The target is a DUF6894 domain-containing protein from Devosia.

Target sequence: MRRFYFDIALNNEIKEDTEGVDLLDDGAARREAVLTIASIAAEAIPQDGPLNIAISVLDEREVQVFRARVTFDFDDSKKTRQAARLQRHKVE

Starting nanobody, numbered sequentially along the chain: QVQLVETGGGLVQPGGSLRLSCTASGFPIGLVNVTWYRQAPGKQRELVAVILSKSGRTNYTDSVRGRFTISRDNTKNMVYLQMNSLKPEDTAVYYCNVELFDSWGQGTQVTVSS

Structure prediction before any mutation:
Amino acid sequence: MRRFYFDIALNNEIKEDTEGVDLLDDGAARREAVLTIASIAAEAIPQDGPLNIAISVLDEREVQVFRARVTFDFDDSKKTRQAARLQRHKVE
Amino acid sequence: QVQLVETGGGLVQPGGSLRLSCTASGFPIGLVNVTWYRQAPGKQRELVAVILSKSGRTNYTDSVRGRFTISRDNTKNMVYLQMNSLKPEDTAVYYCNVELFDSWGQGTQVTVSS
Repeated sequence: MRRFYFDIALNNEIKEDTEGVDLLDDGAARREAVLTIASIAAEAIPQDGPLNIAISVLDEREVQVFRARVTFDFDDSKKTRQAARLQRHKVE
Repeated sequence: QVQLVETGGGLVQPGGSLRLSCTASGFPIGLVNVTWYRQAPGKQRELVAVILSKSGRTNYTDSVRGRFTISRDNTKNMVYLQMNSLKPEDTAVYYCNVELFDSWGQGTQVTVSS
């Protein structure tokens, strides 16, 4: 078990995770981050204008081990079709 | 609008000093890790220094340790890189970076020459 911190940005608003959560390994933390950003994106999709969501996973040394990003841009002619998808941007 | 702007570069003699500034707009810089990178012509971008948001700890690449100091002023929303005992090999464009946003400044040129 290792402690991971999940910092989230919704557009410019940062929610810093100061508590953290114990997870098995980096793979478990990555999976949790993907599920979290997908959930946030699903809640935000009816919003007008561009949407940028970022999640950064830090280990107990505050080293970023994973980052994901969803960007979403609405096309009004296709609004009811809702094509928003979880989009992961991996930091090398 | 998340933006980073580097300032403070210039021409300096070997052994001289410069202080670089990274000004953040659109978010509180104290909530994110901030890294200085540098890139010399024909070289890959390399990490120089980092300041961590949660602990406030700092770390440096070996070639600058003891000569460079990274610091943060949350009231001005700025991160600094104090560069002392400058050497010609420190010549590069210096960038600040925030990993959470994958945000980079445009860079500031530091030239160390006799």

All structures and binding effects here are computational predictions, not measurements.

## Variant 1

Problem: The starting nanobody is the template, the best design so far. How does it fare with isoleucine in place of Lys54 (CDR2) and serine in place of Phe101 (CDR3)?

Solution: The variant scores far below the template and has no reliable pose. Lys54 forms salt bridges with the target's Asp7 and Glu16, and Phe101 packs against its Ala9 and Ile14. Losing either the charge or the nonpolar ring could be responsible.

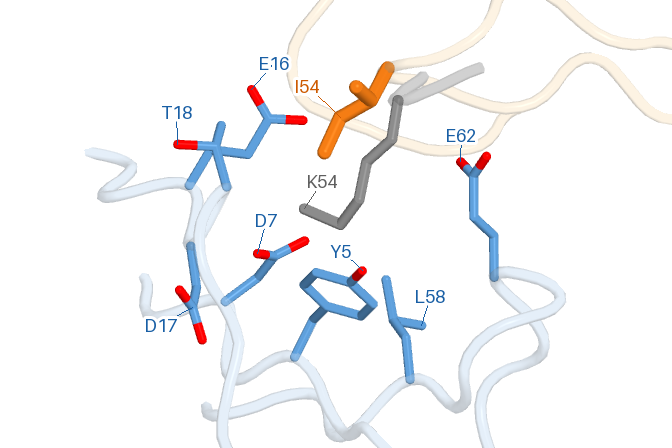
Isoleucine in place of Lys54, overlaid on the template's pose near target Asp7, Glu16 and Glu62, with the old side chain gray, the new one orange and target residues blue. These views use one predicted model apiece and draw its polar contacts as dashes; the text counts only contacts that most of the models share.

## Variant 2

Problem: What does glycine in place of Leu52 in CDR2 do?

Solution: The modelled interface is essentially unchanged, and the template stays. Leucine's packing against the target's Glu62 mostly disappears, but the backbone of binder Ser53 now hydrogen-bonds to that glutamate, and binder Leu100 reaches target Asp7 and Ile8. These gains may offset the loss.

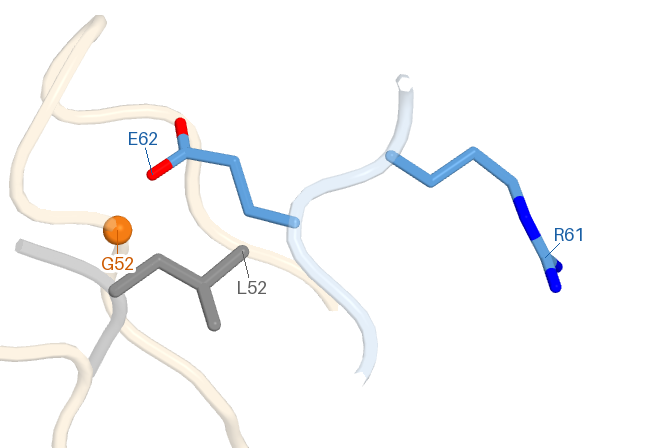
Glycine in place of Leu52, beside target Arg61 and Glu62.

## Variant 3

Problem: What follows from alanine in place of Val32 in CDR1?

Solution: The predicted effect is strongly negative, leaving no dependable pose. Valine only grazes the target's Ile14, so contacts do not explain this. Its bulk may support the loop's shape.

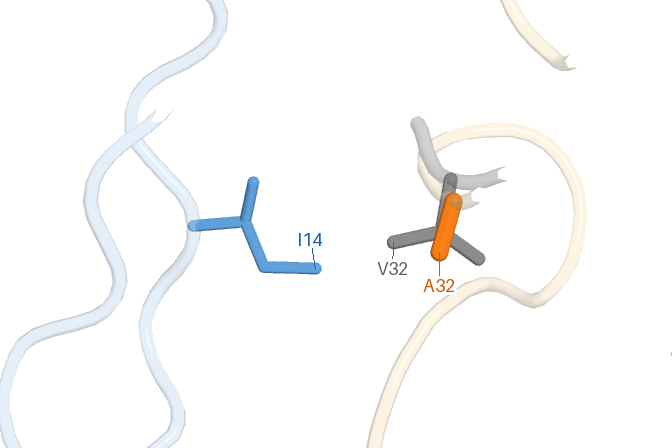
Alanine in place of Val32, near target Ile14.

## Variant 4

Problem: How does CDR2 respond to glycine in place of Leu52 with arginine in place of Lys54?

Solution: The variant scores level with the template and is not kept. Arginine retains the salt bridge to the target's Asp7 and trades the one to Glu16 for one to Glu62. Binder Asn33 gains a hydrogen bond to Glu62, while Leu52's packing there and Ser55's backbone bond are lost. The exchange seems even.

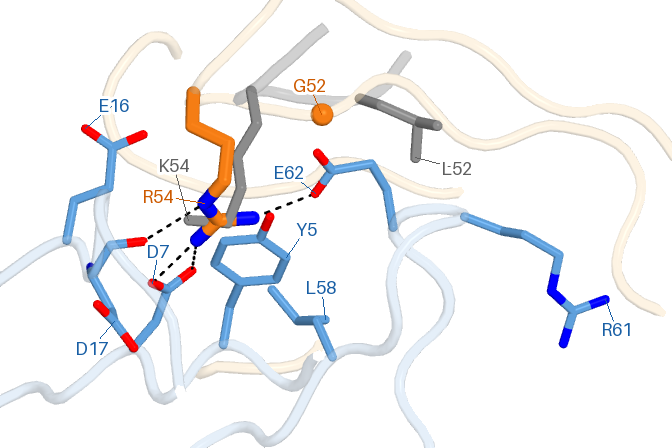
Glycine in place of Leu52 and arginine in place of Lys54, near target Asp7, Glu16 and Glu62.

## Variant 5

Problem: What is the effect of glutamine in place of Phe101?

Solution: The modelled interface deteriorates sharply, and the binder cannot be placed with confidence. A polar amide is probably a poor substitute for the ring covering the target's nonpolar Ala9 and Ile14. Serine at this position may have cost Variant 1 for the same reason.

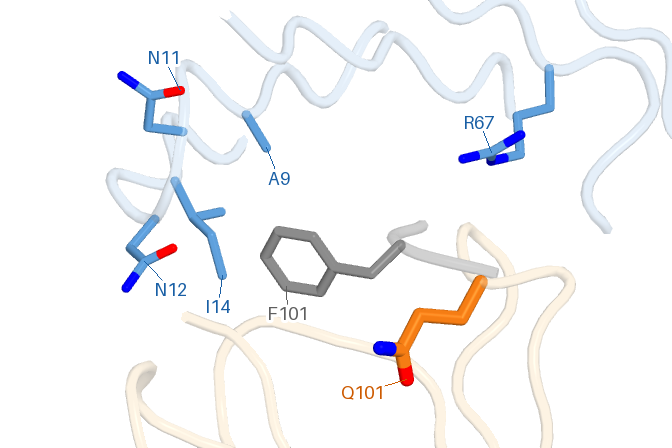
Glutamine in place of Phe101, overlaid on the template's pose near target Ala9 and Ile14.

## Variant 6

Problem: What happens with glycine in place of Leu52 and proline in place of Glu99 in CDR3?

Solution: The pair is predicted to stabilize the complex, and this variant becomes the template. Like glutamate, proline packs on the target's Gln64 and hydrogen-bonds through its backbone to Arg67. Binder Asn33 and Val50 gain contacts with target Glu62, while Lys54 loses its hold there and its salt bridge to Glu16. Gly52 alone was neutral, which points to proline, perhaps because it stiffens CDR3 or removes a negative charge facing an acidic surface.

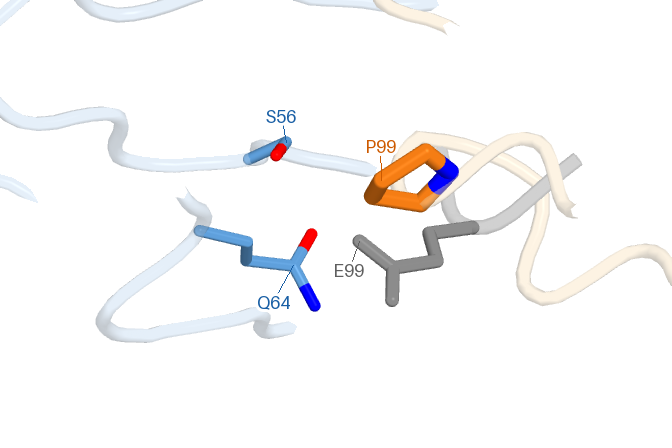
Proline in place of Glu99, beside target Ser56 and Gln64.

## Variant 7

Problem: On this template, what does arginine in place of Lys54 do?

Solution: The modelled interface improves, and Arg54 is carried forward. Lysine here reaches only the target's Glu16 and Thr18. Arginine forms salt bridges with Asp7 and Glu62, packs on Tyr5 and hydrogen-bonds to the backbone of Asp17, although binder Ser55 loses a bond to Glu62. Its broad guanidinium group suits scattered acidic partners. The swap brought no gain in Variant 4, so its value apparently depends on the background, which now includes Pro99.

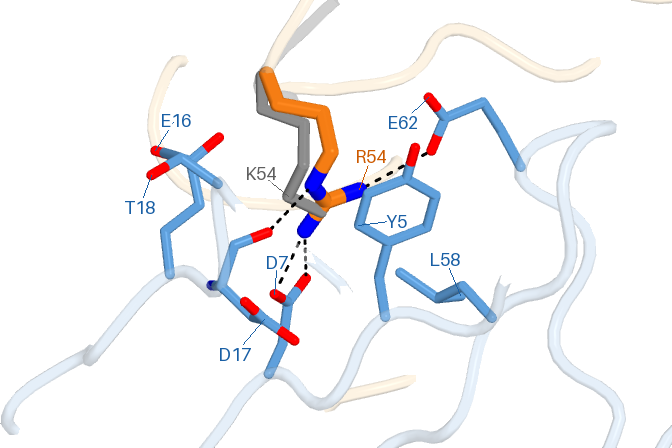
Arginine in place of Lys54, among target Tyr5, Asp7, Asp17 and Glu62.

## Variant 8

Problem: How does lysine in place of Leu31 in CDR1 fare?

Solution: It scores above the template and joins the design. Lysine packs on the target's Ile14 as leucine does, presumably through its hydrocarbon stem, and binder Pro28 now packs there too. The positive charge may complement nearby target Glu16, though no salt bridge appears.

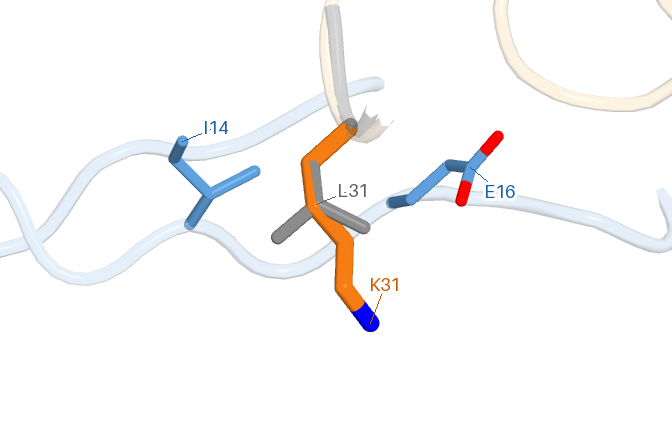
Lysine in place of Leu31, near target Ile14 and Glu16.

## Variant 9

Problem: What comes of glycine in place of Arg57 in CDR2?

Solution: The predicted effect is negligible, and Arg57 stays. Its hydrogen bond to the backbone of the target's Glu60 disappears, as does binder Phe27's packing on target Ile14. Neither contact seems essential.

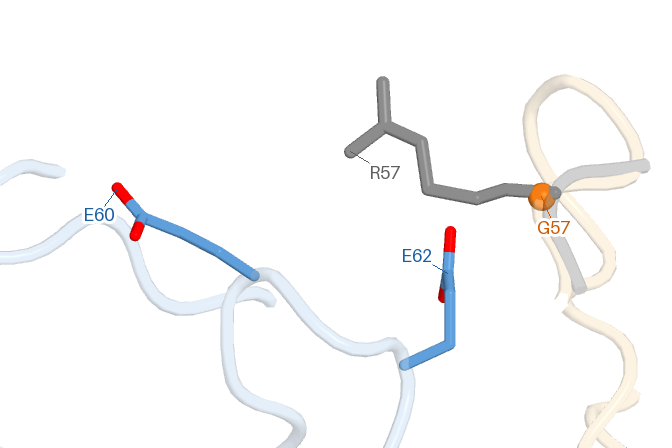
Glycine in place of Arg57, near target Glu60 and Glu62.

## Variant 10

Problem: What does serine in place of Val32 do?

Solution: The swap is predicted to destabilize the complex and is dropped. Valine now packs on the target's Ile14, which serine hardly reaches. Binder Pro28 also loses Ile14, and framework Leu47 loses target Val63. Together with the alanine result, this suggests that position 32 needs nonpolar bulk.

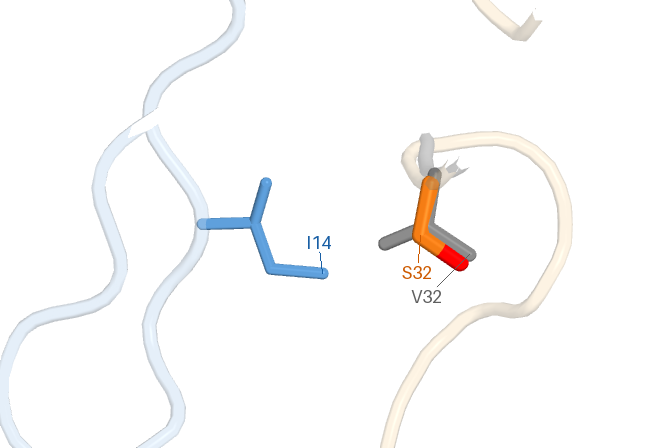
Serine in place of Val32, beside target Ile14.

## Variant 11

Problem: How does the template respond to lysine in place of Phe27 (CDR1) and alanine in place of Gly52?

Solution: The variant scores far below it. Lysine exchanges the ring's packing on the target's Ile14 for a hydrogen bond to Asn12, while alanine adds packing on Glu62. Binder Pro28 and Leu100 also lose Ile14. Uncovering that nonpolar residue is a plausible cause, but neither swap is tested alone.

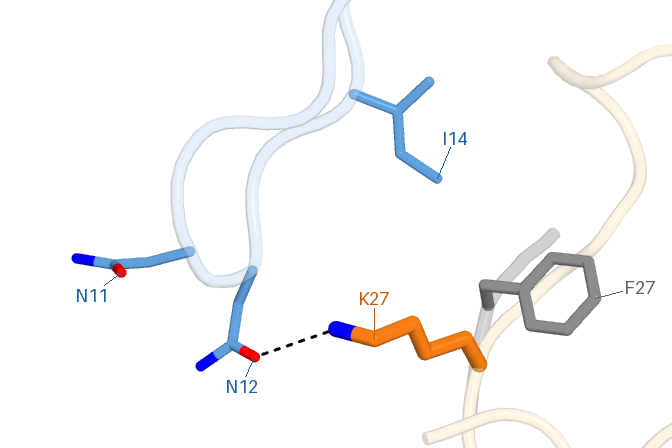
Lysine in place of Phe27, near target Asn12 and Ile14.

## Variant 12

Problem: What about leucine in place of Phe27 with threonine in place of Ser53 in CDR2?

Solution: The predicted effect is positive, and both swaps enter the template. Leucine only brushes the target's Ile14, threonine gives up serine's hydrogen bond to Glu16, and binder Arg54 loses its backbone bond to Glu16. These thinner contacts do not explain the gain, and neither swap can be credited separately.

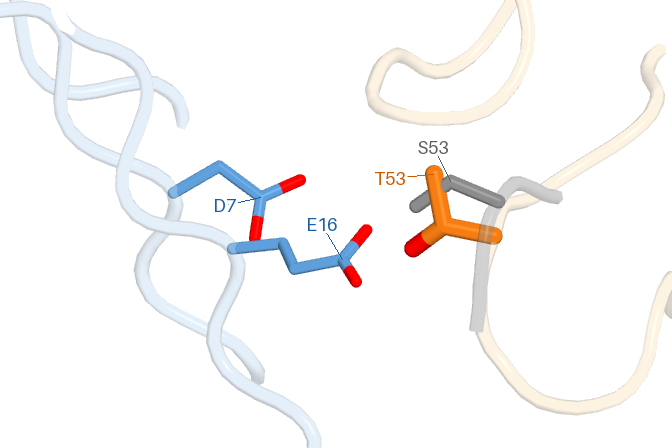
Threonine in place of Ser53, near target Asp7 and Glu16.

## Variant 13

Problem: What is the effect of leucine in place of Asp102 in CDR3?

Solution: The modelled interface deteriorates greatly. Leucine packs on the target's Arg67, which aspartate scarcely contacts, while binder Arg57 loses a salt bridge with target Glu62. Aspartate may matter through its negative charge near Arg67 or by shaping the loop, and added packing does not compensate.

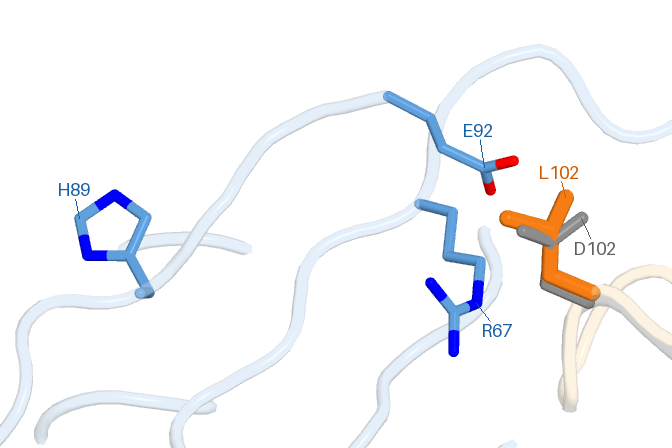
Leucine in place of Asp102, near target Arg67, His89 and Glu92.

## Variant 14

Problem: How does methionine in place of Arg54 fare?

Solution: It is predicted to destabilize the complex severely. Arginine's salt bridges to the target's Asp7 and Glu62, packing on Tyr5 and bond to the Asp17 backbone give way to packing on Thr18 alone. Methionine is long but uncharged, so this site appears to need positive charge, consistent with the isoleucine in Variant 1.

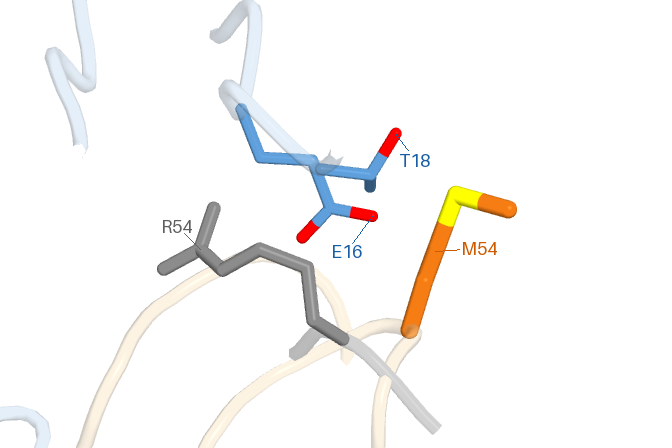
Methionine in place of Arg54, with the old binder overlaid on the new pose, near target Glu16 and Thr18.

## Variant 15

Problem: What follows from leucine in place of Pro99 and tyrosine in place of Asp102?

Solution: The predicted effect is heavily negative, with no trustworthy pose. The variant gives up both the proline that meets the target's Gln64 and Arg67 and the aspartate near Arg67. Variant 13 makes losing aspartate a credible cause, though a more flexible CDR3 could contribute.

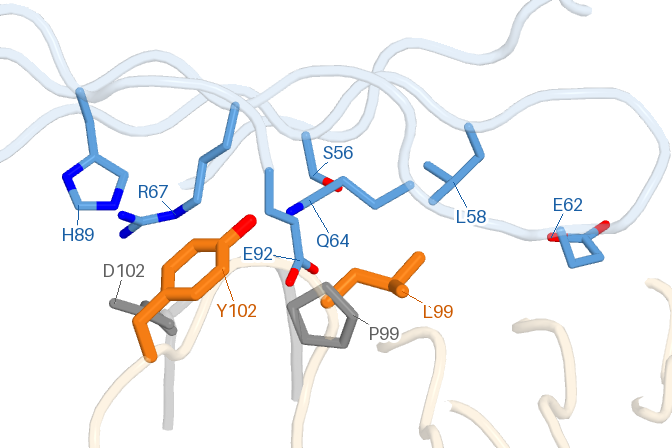
Leucine in place of Pro99 and tyrosine in place of Asp102, overlaid on the template's pose near target Gln64 and Arg67.

## Variant 16

Problem: What does tyrosine in place of Asn59 in CDR2 do?

Solution: The variant scores about even with the template, which keeps Asn59. Tyrosine retains the packing on the target's Arg61, adds a hydrogen bond to it and reaches Val63, while binder Thr53 bonds to target Glu16. There is evidently room for a ring, but the extra contacts bring no predicted benefit.

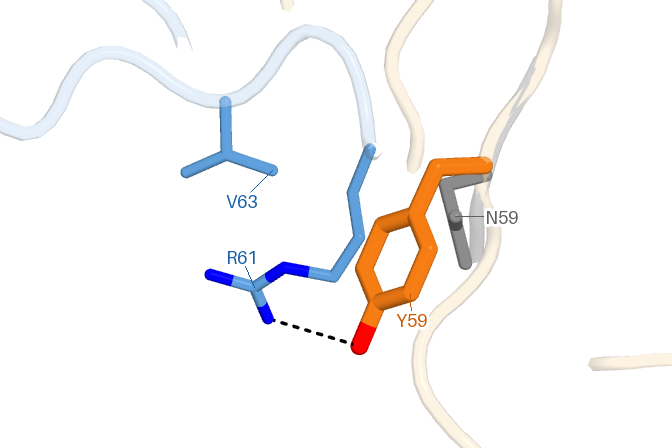
Tyrosine in place of Asn59, beside target Arg61 and Val63.

## Variant 17

Problem: What happens with histidine in place of Asn33 (CDR1) and asparagine in place of Leu100 (CDR3)?

Solution: The modelled interface deteriorates drastically, and no convincing pose remains. Asn33 packs on the target's Leu58 and hydrogen-bonds to both the backbone and side chain of Glu62. Leu100 lies against target Ile8, Ala9, Ile14, Ala54, Ile55 and Ser56. A bulkier ring could disrupt the former site and a polar amide the latter, so the cause is unresolved.

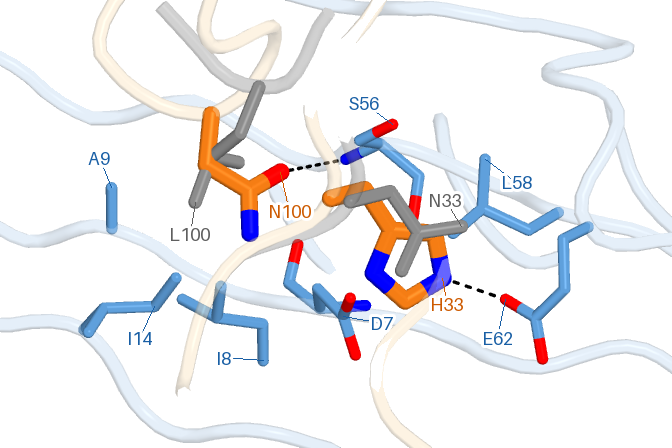
Histidine in place of Asn33 and asparagine in place of Leu100, near target Ala9, Ile14, Leu58 and Glu62.

## Variant 18

Problem: How do glutamine in place of Asn33 and leucine in place of Gly52 fare together?

Solution: They score far below the template, with the pose left uncertain. Glutamine's extra methylene may misplace the amide that bonds to the target's Glu62, and leucine may crowd the same spot. The starting design accommodates Leu52, which casts suspicion on glutamine, but the surrounding residues have since changed.

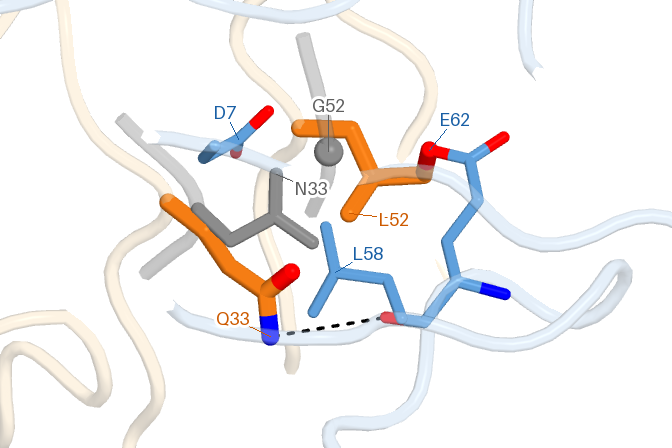
Glutamine in place of Asn33 and leucine in place of Gly52, near target Asp7, Leu58 and Glu62.

## Variant 19

Problem: What is the effect of serine in place of Arg57?

Solution: The modelled interface holds steady, and the template is retained. Serine still packs on the target's Glu62 but lacks arginine's salt bridge there and its hydrogen bond to Tyr5. As with glycine, the side chain seems dispensable, perhaps because Arg54 already pairs with Glu62.

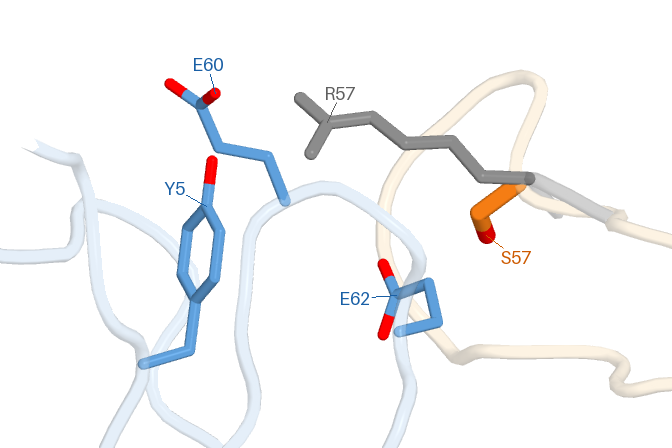
Serine in place of Arg57, near target Tyr5, Glu60 and Glu62.

## What the target wants

The best design is Variant 12, which scores far above the start and has a confidently predicted interface. It carries the swaps to Leu27, Lys31, Gly52, Thr53, Arg54 and Pro99.

Final sequence: QVQLVETGGGLVQPGGSLRLSCTASGLPIGKVNVTWYRQAPGKQRELVAVIGTRSGRTNYTDSVRGRFTISRDNTKNMVYLQMNSLKPEDTAVYYCNVPLFDSWGQGTQVTVSS

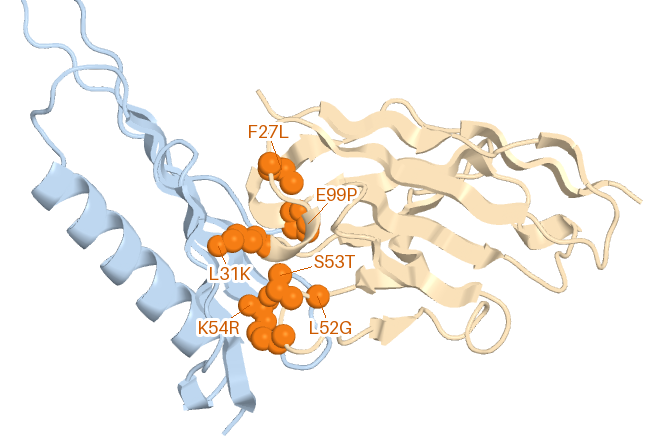
The final complex, with the target pale blue, the binder pale orange and side chains that differ from the start as orange spheres.

The predictions favor nonpolar cover for the target's Ala9 and Ile14, supplied by binder Val32, Leu100 and Phe101. At the acidic patch around target Asp7 and Glu62, they favor a positive charge at binder position 54, best as arginine in this background, with Asn33 hydrogen-bonding to Glu62. They also favor Lys31 beside target Ile14, and Pro99 and Asp102 near target Arg67. The evidence for binder Asn33 and Leu100 rests on contacts and paired swaps only.

Binder positions 57 and 59 tolerate the swaps tried, so adding or removing contacts there has little predicted effect. The predictions argue against shrinking Val32, making position 101 polar, removing the charge at position 54 and replacing Asp102 with a bulky uncharged residue.